A tryptophan on a helix of the target, a DUF4268 domain-containing protein from Gammaproteobacteria, was the landmark of this site, with a second tryptophan one turn away, a short loop alongside and charged residues around the rim. The binder was a nanobody (VHH). All structures and binding effects here were computed, not measured, and may be mistaken.

Target sequence: MRVEIYIDCGDKLKNEQLFDRVFSEKNKIQTQIAQDLRWERLDNRRACRVAVYRDGDIDAETEILNEIRQWTIQWLLKFKEVFPPFIQRALL

Starting nanobody: EVQLVESGGGLVQAGGSLRLSCVASGISIYYLVLAWYRQPPGNERDWVATIHLRRTSYADSVKGRFTVSRDNAKNTLYLQMNSLEPEDTATYYCWDMFRRIWGQGTLVTVSS

Co-folded model of the target and the binder:
Amino acid sequence: MRVEIYIDCGDKLKNEQLFDRVFSEKNKIQTQIAQDLRWERLDNRRACRVAVYRDGDIDAETEILNEIRQWTIQWLLKFKEVFPPFIQRALL
Amino acid sequence: EVQLVESGGGLVQAGGSLRLSCVASGISIYYLVLAWYRQPPGNERDWVATIHLRRTSYADSVKGRFTVSRDNAKNTLYLQMNSLEPEDTATYYCWDMFRRIWGQGTLVTVSS
């Protein structure tokens, strides 16, 4: 499972241009996130994504499901805090 | 009330190893997102490694050489640093992401 930024402006070339601009700041972003991210251009698809992954099964035991929920909330909040300035700059 | 205290820094020759400790007080570390950062002399603070629950993550520059771990019984975060290079010279800090609390830092100097 993953927490992600999904880049889909409806146009493959524009999505890849936005992705590449954000990727050029990878080191700054990863320093602020405190996490190595998976930078997935997805060349066979229209959209791009930047993600953090963990193992997880929705059928797992309650304690494992609670850990997955905590992990997801923490990384969603962190992505929401860190990514917006980089995305906004890349759209200009 | 919540404090992080780093220790274990020192002078080591290139190729050597060192283990840093970060003792937390005032809170259990198990559920925290804890990270190691380092600040080379005259430079900005860079991310090194993160641990959250059972998950670890590393900056590219340290993958395969550094290992972050924790001992919940001792409420302590560790950074095992192997194959040290002069570029690893920095003050190392532990950091609590949620509370945004830093420790005081511990200096690591790697000589060639």

Residues are numbered sequentially along each chain, not by an antibody scheme. Every mutation was made in the binder, on the best design so far, called the baseline.

The first variant was A35->W in CDR1, where the alanine had only grazed target A34. Predicted affinity was far lower, and the nanobody could not be placed on the target with confidence. There was probably no room for an indole ring in place of a methyl group.

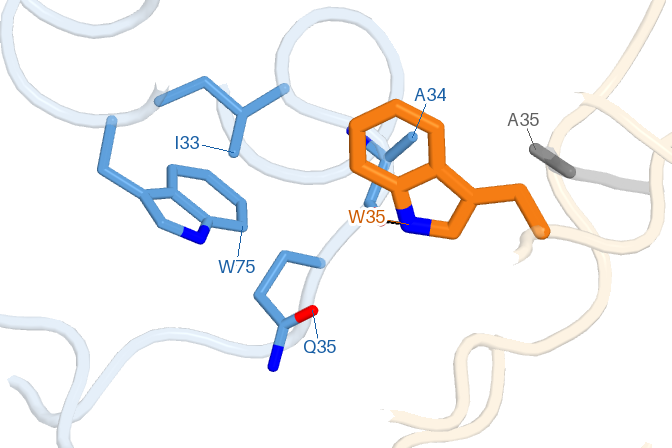
A35->W, with the old side chain in gray, the new one in orange, and target I33, A34, Q35 and W75 in blue. Here and below, any dashes link polar atoms that lie close in one sampled model; a bond that most other predictions lack is treated as absent in the text.

H52->I replaced a CDR2 histidine that lay against target W71 and Q74. The variant was predicted to bind more weakly and gave no reliable pose. A branched aliphatic side chain may have fitted beside the tryptophan less well than a flat ring.

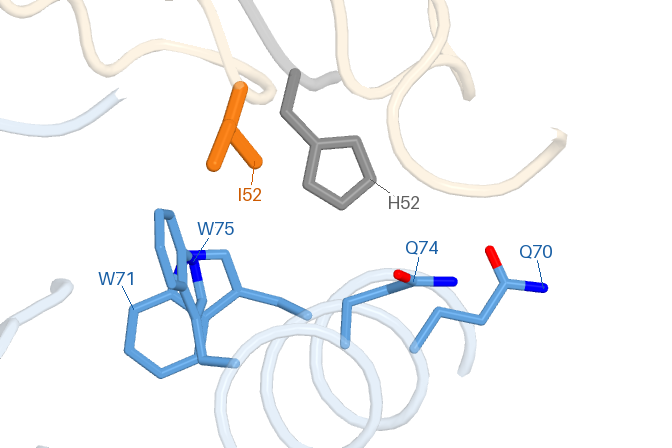
H52->I beside target Q70, W71, Q74 and W75.

Y30->D and S57->Q came together. In CDR1, Y30 had hydrogen-bonded to target E67, while S57 in CDR2 had bonded to target Q35 and D36, including the D36 backbone. The pair was inferior by the score, and its binding mode was uncertain. Aspartate could have repelled target E67, though either mutation might have been responsible.

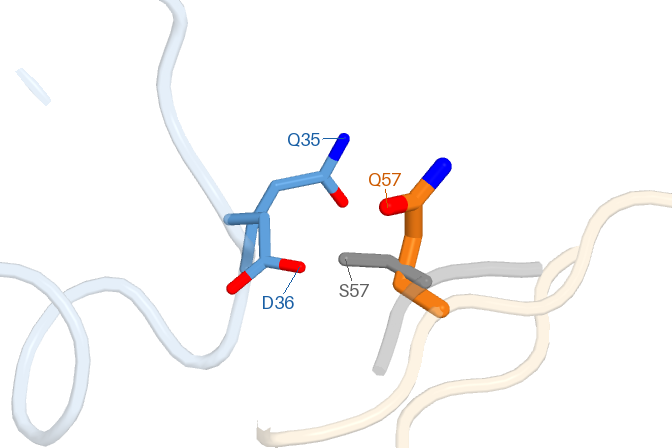
S57->Q beside target Q35 and D36.

T50->A and R100->Q changed a CDR2 threonine that hydrogen-bonded to the backbone of target A34 and a CDR3 arginine that formed a salt bridge with target E81. Predicted affinity was lower, with no dependable complex to inspect. Losing the hydroxyl, the positive charge or both was a plausible cause.

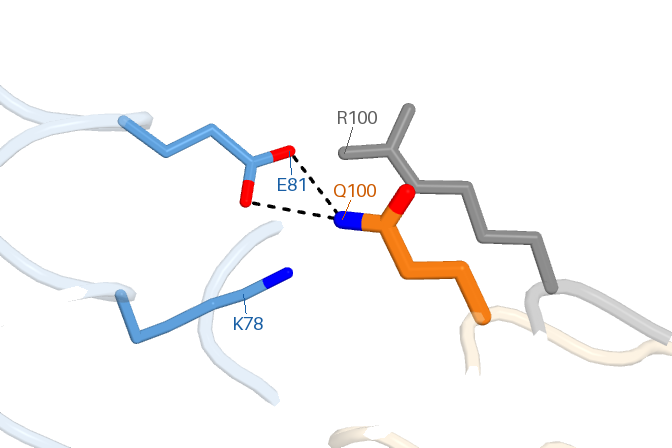
R100->Q near target K78 and E81.

M97->G and R100->K were both in CDR3, where M97 had rested on target W75 and K78 and R100 had paired with target E81. Predicted affinity was about the same, so the baseline stood. Lysine kept the salt bridge, glycine made no lasting contact, and binder W95 settled against target A34, perhaps offsetting the lost methionine.

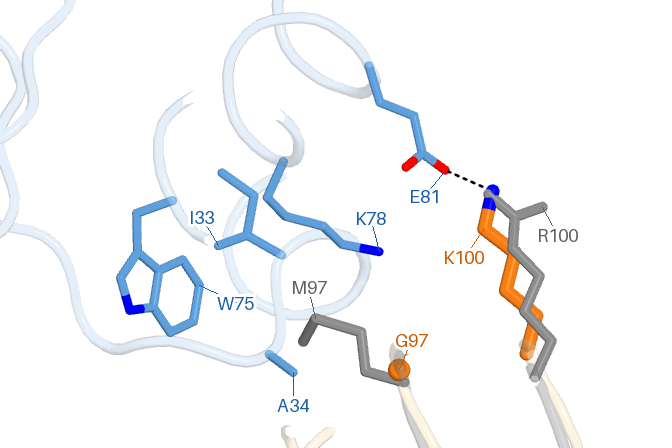
M97->G and R100->K with target A34, W75, K78 and E81.

T50->S and S57->N altered two hydrogen-bond partners of the target loop, T50 at target A34 and S57 at target Q35 and D36. Together they were expected to reduce affinity, and no trustworthy pose emerged. Both new residues could still form hydrogen bonds, which suggested that polarity alone was not enough along this loop.

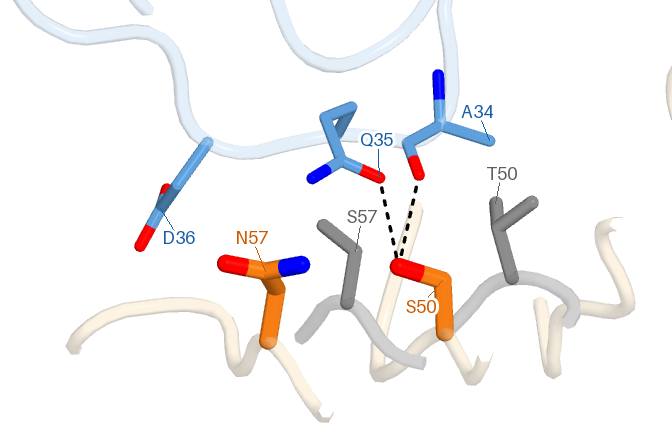
T50->S and S57->N along target A34, Q35 and D36.

S57->Y changed only the serine bonded to target Q35 and D36. The variant was level with the baseline by the score and was not kept. Tyrosine leaned on target Q35 and reached target W71 with a hydrogen bond, apparently a fair exchange for the serine's bonds. The position could therefore hold a large side chain in the model.

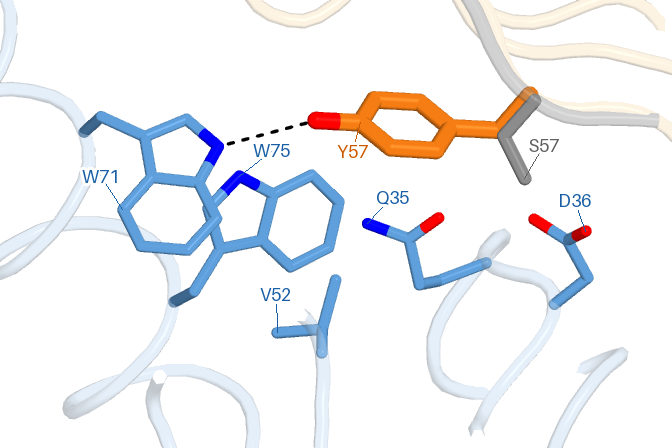
S57->Y among target Q35, D36, W71 and W75.

Next came R55->Q with M97->G. Binder R55, in CDR2, had formed a salt bridge with target D55 while pressing against the like-charged target R54, and M97 had covered target W75 and K78. This variant was predicted to bind more tightly and became the baseline.

Q55 still lay against target R54, G97 had no stable partner, and the binder's own R54 added packing against target E67. Relief of charge repulsion may have outweighed the lost salt bridge, although neither mutation was tested alone.

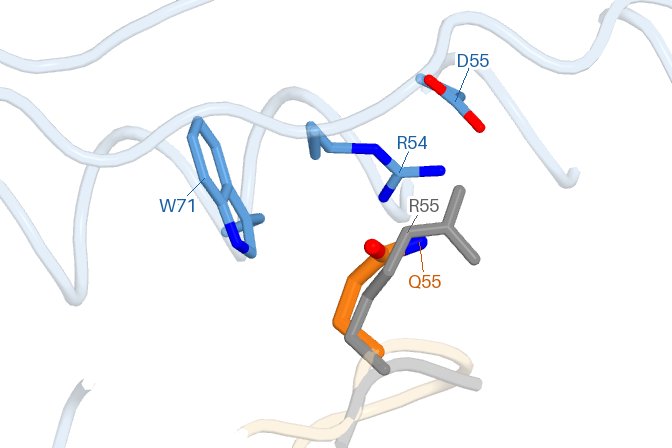
R55->Q beside target R54, D55 and W71.

L53->Y replaced a CDR2 leucine that touched target E67. Predicted affinity was higher, and the tyrosine was carried forward. Its ring spanned target E67 and Q70. Binder T50 gained packing and H52 a hydrogen bond with target W75, and S57 packed against target Q35, though binder R54 gave up its packing on target E67. The broader side chain seemed to seat CDR2 more snugly as a whole.

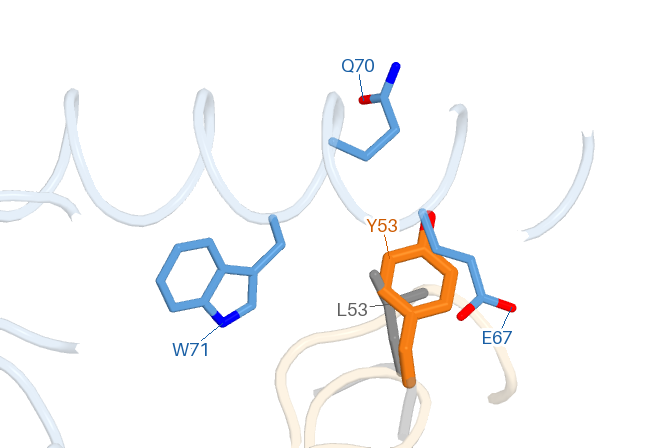
L53->Y beside target E67, Q70 and W71.

Y30->R and R54->V changed two binder residues that held target E67, by a hydrogen bond and a salt bridge respectively. The variant was far inferior by the score, and its position on the target was unresolved. Valine could not keep the salt bridge, and an arginine at position 30 presumably did not make up for it.

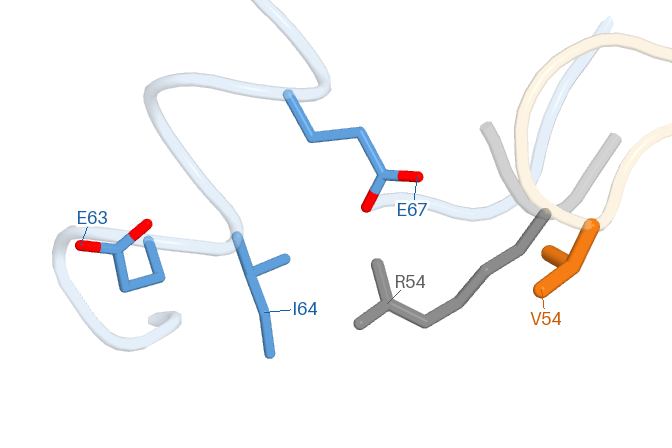
Binder R54->V near target E63, I64 and E67.

V33->T was paired with Y53->F. In CDR1, V33 had sat against target Q74 and W75, and Y53 had covered target E67 and Q70. The pair was predicted to bind more weakly.

F53 kept both contacts, while T33 hydrogen-bonded to target Q74 but no longer reached W75. Binder T50 and H52 also lost their links to target W75, and H52 its packing on target Q74, although framework Y37 gained contact with target A34. The looser hold on the tryptophan was a likely cost, attributable to either mutation.

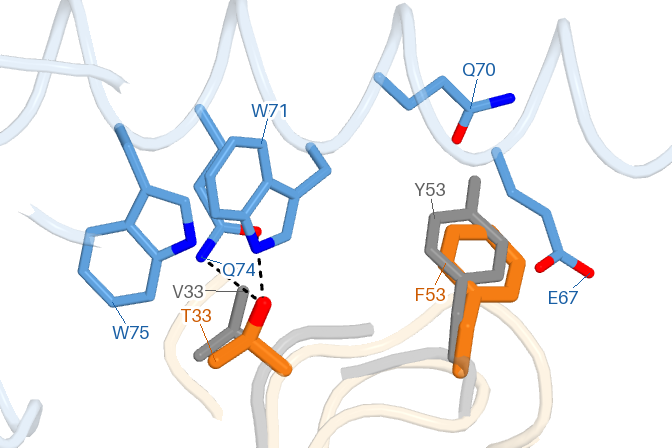
V33->T and Y53->F with target E67, Q70, Q74 and W75.

Y30->H and S57->I replaced the tyrosine bonded to target E67 and the serine bonded to target Q35 and the D36 backbone. Predicted affinity was much lower, and no convincing complex formed. Isoleucine had no hydroxyl to offer the loop, and histidine may have been too short to reach the glutamate.

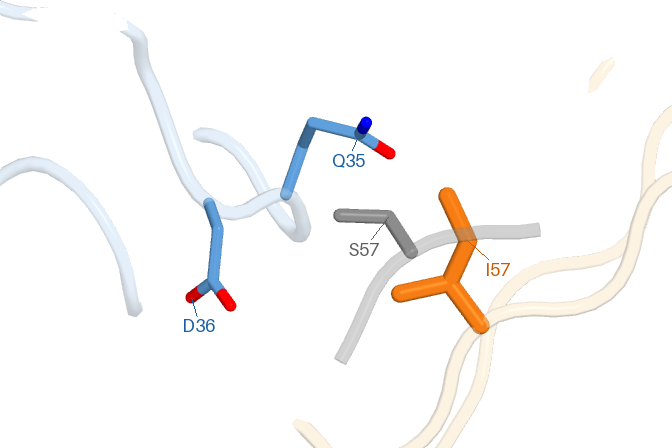
S57->I beside target Q35 and D36.

G97->Q put a side chain on a CDR3 position that had no consistent contact with the target. Predicted affinity was essentially unchanged, and the baseline kept its glycine. Glutamine touched target K78, but the H52 hydrogen bond to target W75 and the S57 packing on target Q35 disappeared, possibly cancelling any gain.

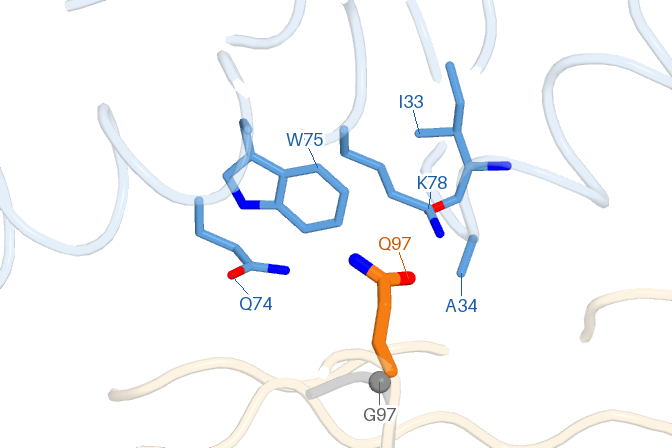
G97->Q among target I33, A34, W75 and K78.

Y53->G and S57->G took away the ring lying on target E67 and Q70 and the hydroxyl bonded to target Q35 and D36. They were expected to reduce affinity greatly. The glycines only brushed the target. Binder Y30 lost its bond to target E67, and V33 and T50 came off target W75, while W47 gained a bond to the target A34 backbone. Lost contacts and a more flexible CDR2 probably both contributed.

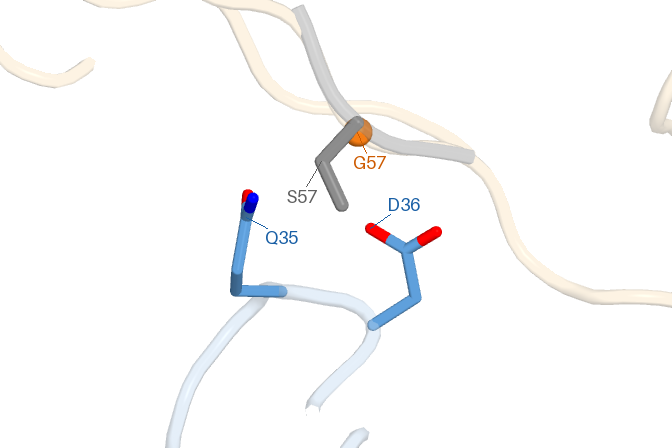
S57->G beside target Q35 and D36.

Y53->H and R54->K altered neighbours in CDR2, the first packed against target E67 and Q70 and the second salt-bridged to E67. The variant was predicted to bind far more weakly and had no well-defined pose. A ring and a positive charge both remained, so the size or geometry of at least one original side chain seemed to matter.

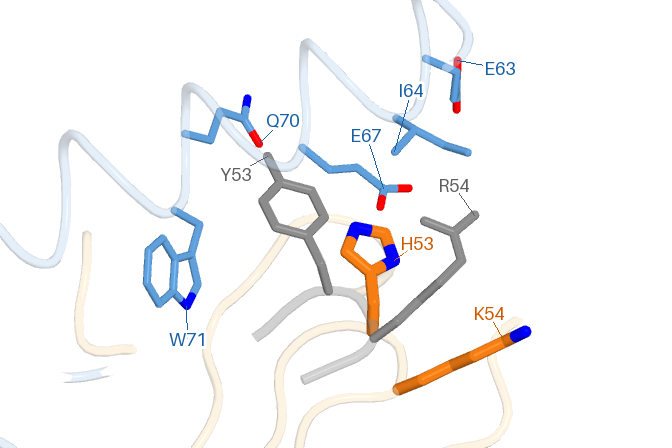
Binder Y53->H and R54->K with target I64, E67, Q70 and W71.

G97->Q returned alongside F98->I, at two CDR3 positions that had no persistent target contact. The combination was superior by the score and became the baseline.

Q97 now hydrogen-bonded to the backbone of target I33 and lay against target W75 and K78. Binder H52 added packing on target W75, while I98 merely skimmed target Q74. Because G97->Q alone had been neutral, the gain depended on F98->I, which perhaps let CDR3 shift so that the glutamine could reach the backbone.

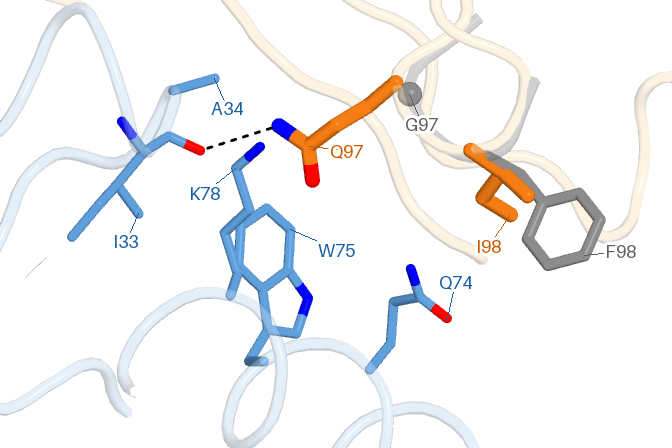
G97->Q and F98->I with target I33, Q74, W75 and K78.

H52->F was combined with Y58->S in CDR2. H52 had contacted target W71, Q74 and W75, with a hydrogen bond to W75, and Y58 had scarcely met target D36. Predicted affinity stayed about level, and neither mutation was kept.

F52 lay against target Q70, W71 and Q74 but not W75, and S58 remained marginal. Binder Y30 gained a hydrogen bond to target E63, and Q55 reached target W71. These contacts may have balanced those lost at target W75.

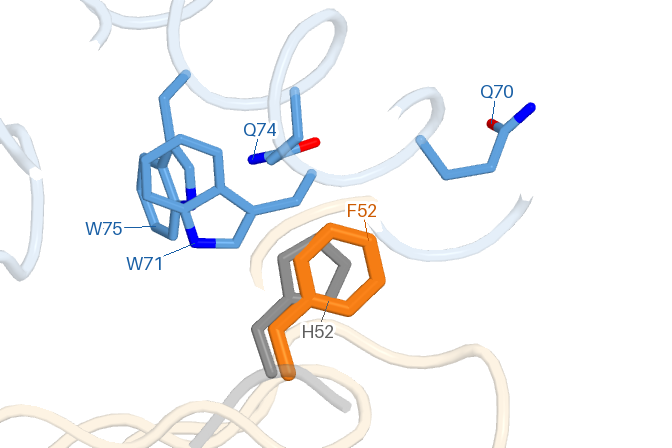
H52->F beside target Q70, W71, Q74 and W75.

The best design overall carried L53->Y, R55->Q, M97->Q and F98->I. It was predicted to bind far more tightly than the starting nanobody, with a confidently modelled interface.

Final nanobody: EVQLVESGGGLVQAGGSLRLSCVASGISIYYLVLAWYRQPPGNERDWVATIHYRQTSYADSVKGRFTVSRDNAKNTLYLQMNSLEPEDTATYYCWDQIRRIWGQGTLVTVSS

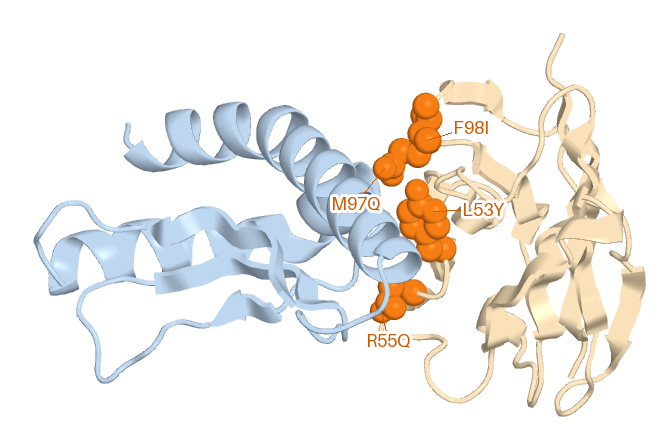
The final complex, with the target in pale blue, the binder in pale orange and the side chains that differ from the start as orange spheres.

The predictions favored a binder that surrounded target W75, using V33, T50, H52 and Q97, and covered the adjoining helix at target E67, Q70 and W71 with Y53. Position 52 appeared to need a flat ring, and glutamine at 97 was part of a gain only alongside I98. At the rim, the favored design met target E67 with Y30 and binder R54, offered target E81 a positive residue at 100, and placed neutral Q55 beside target R54. The target loop was held by framework W47 and K63 and by hydroxyl groups at 50 and 57, with tyrosine an acceptable substitute at 57.

The predictions argued against tryptophan at binder position 35 and isoleucine at 52. On the less direct evidence of paired mutations, they also disfavored replacing Y30 or binder R54, substituting V33, T50 or Y53 even conservatively, removing the hydroxyl at 57, and neutralizing position 100.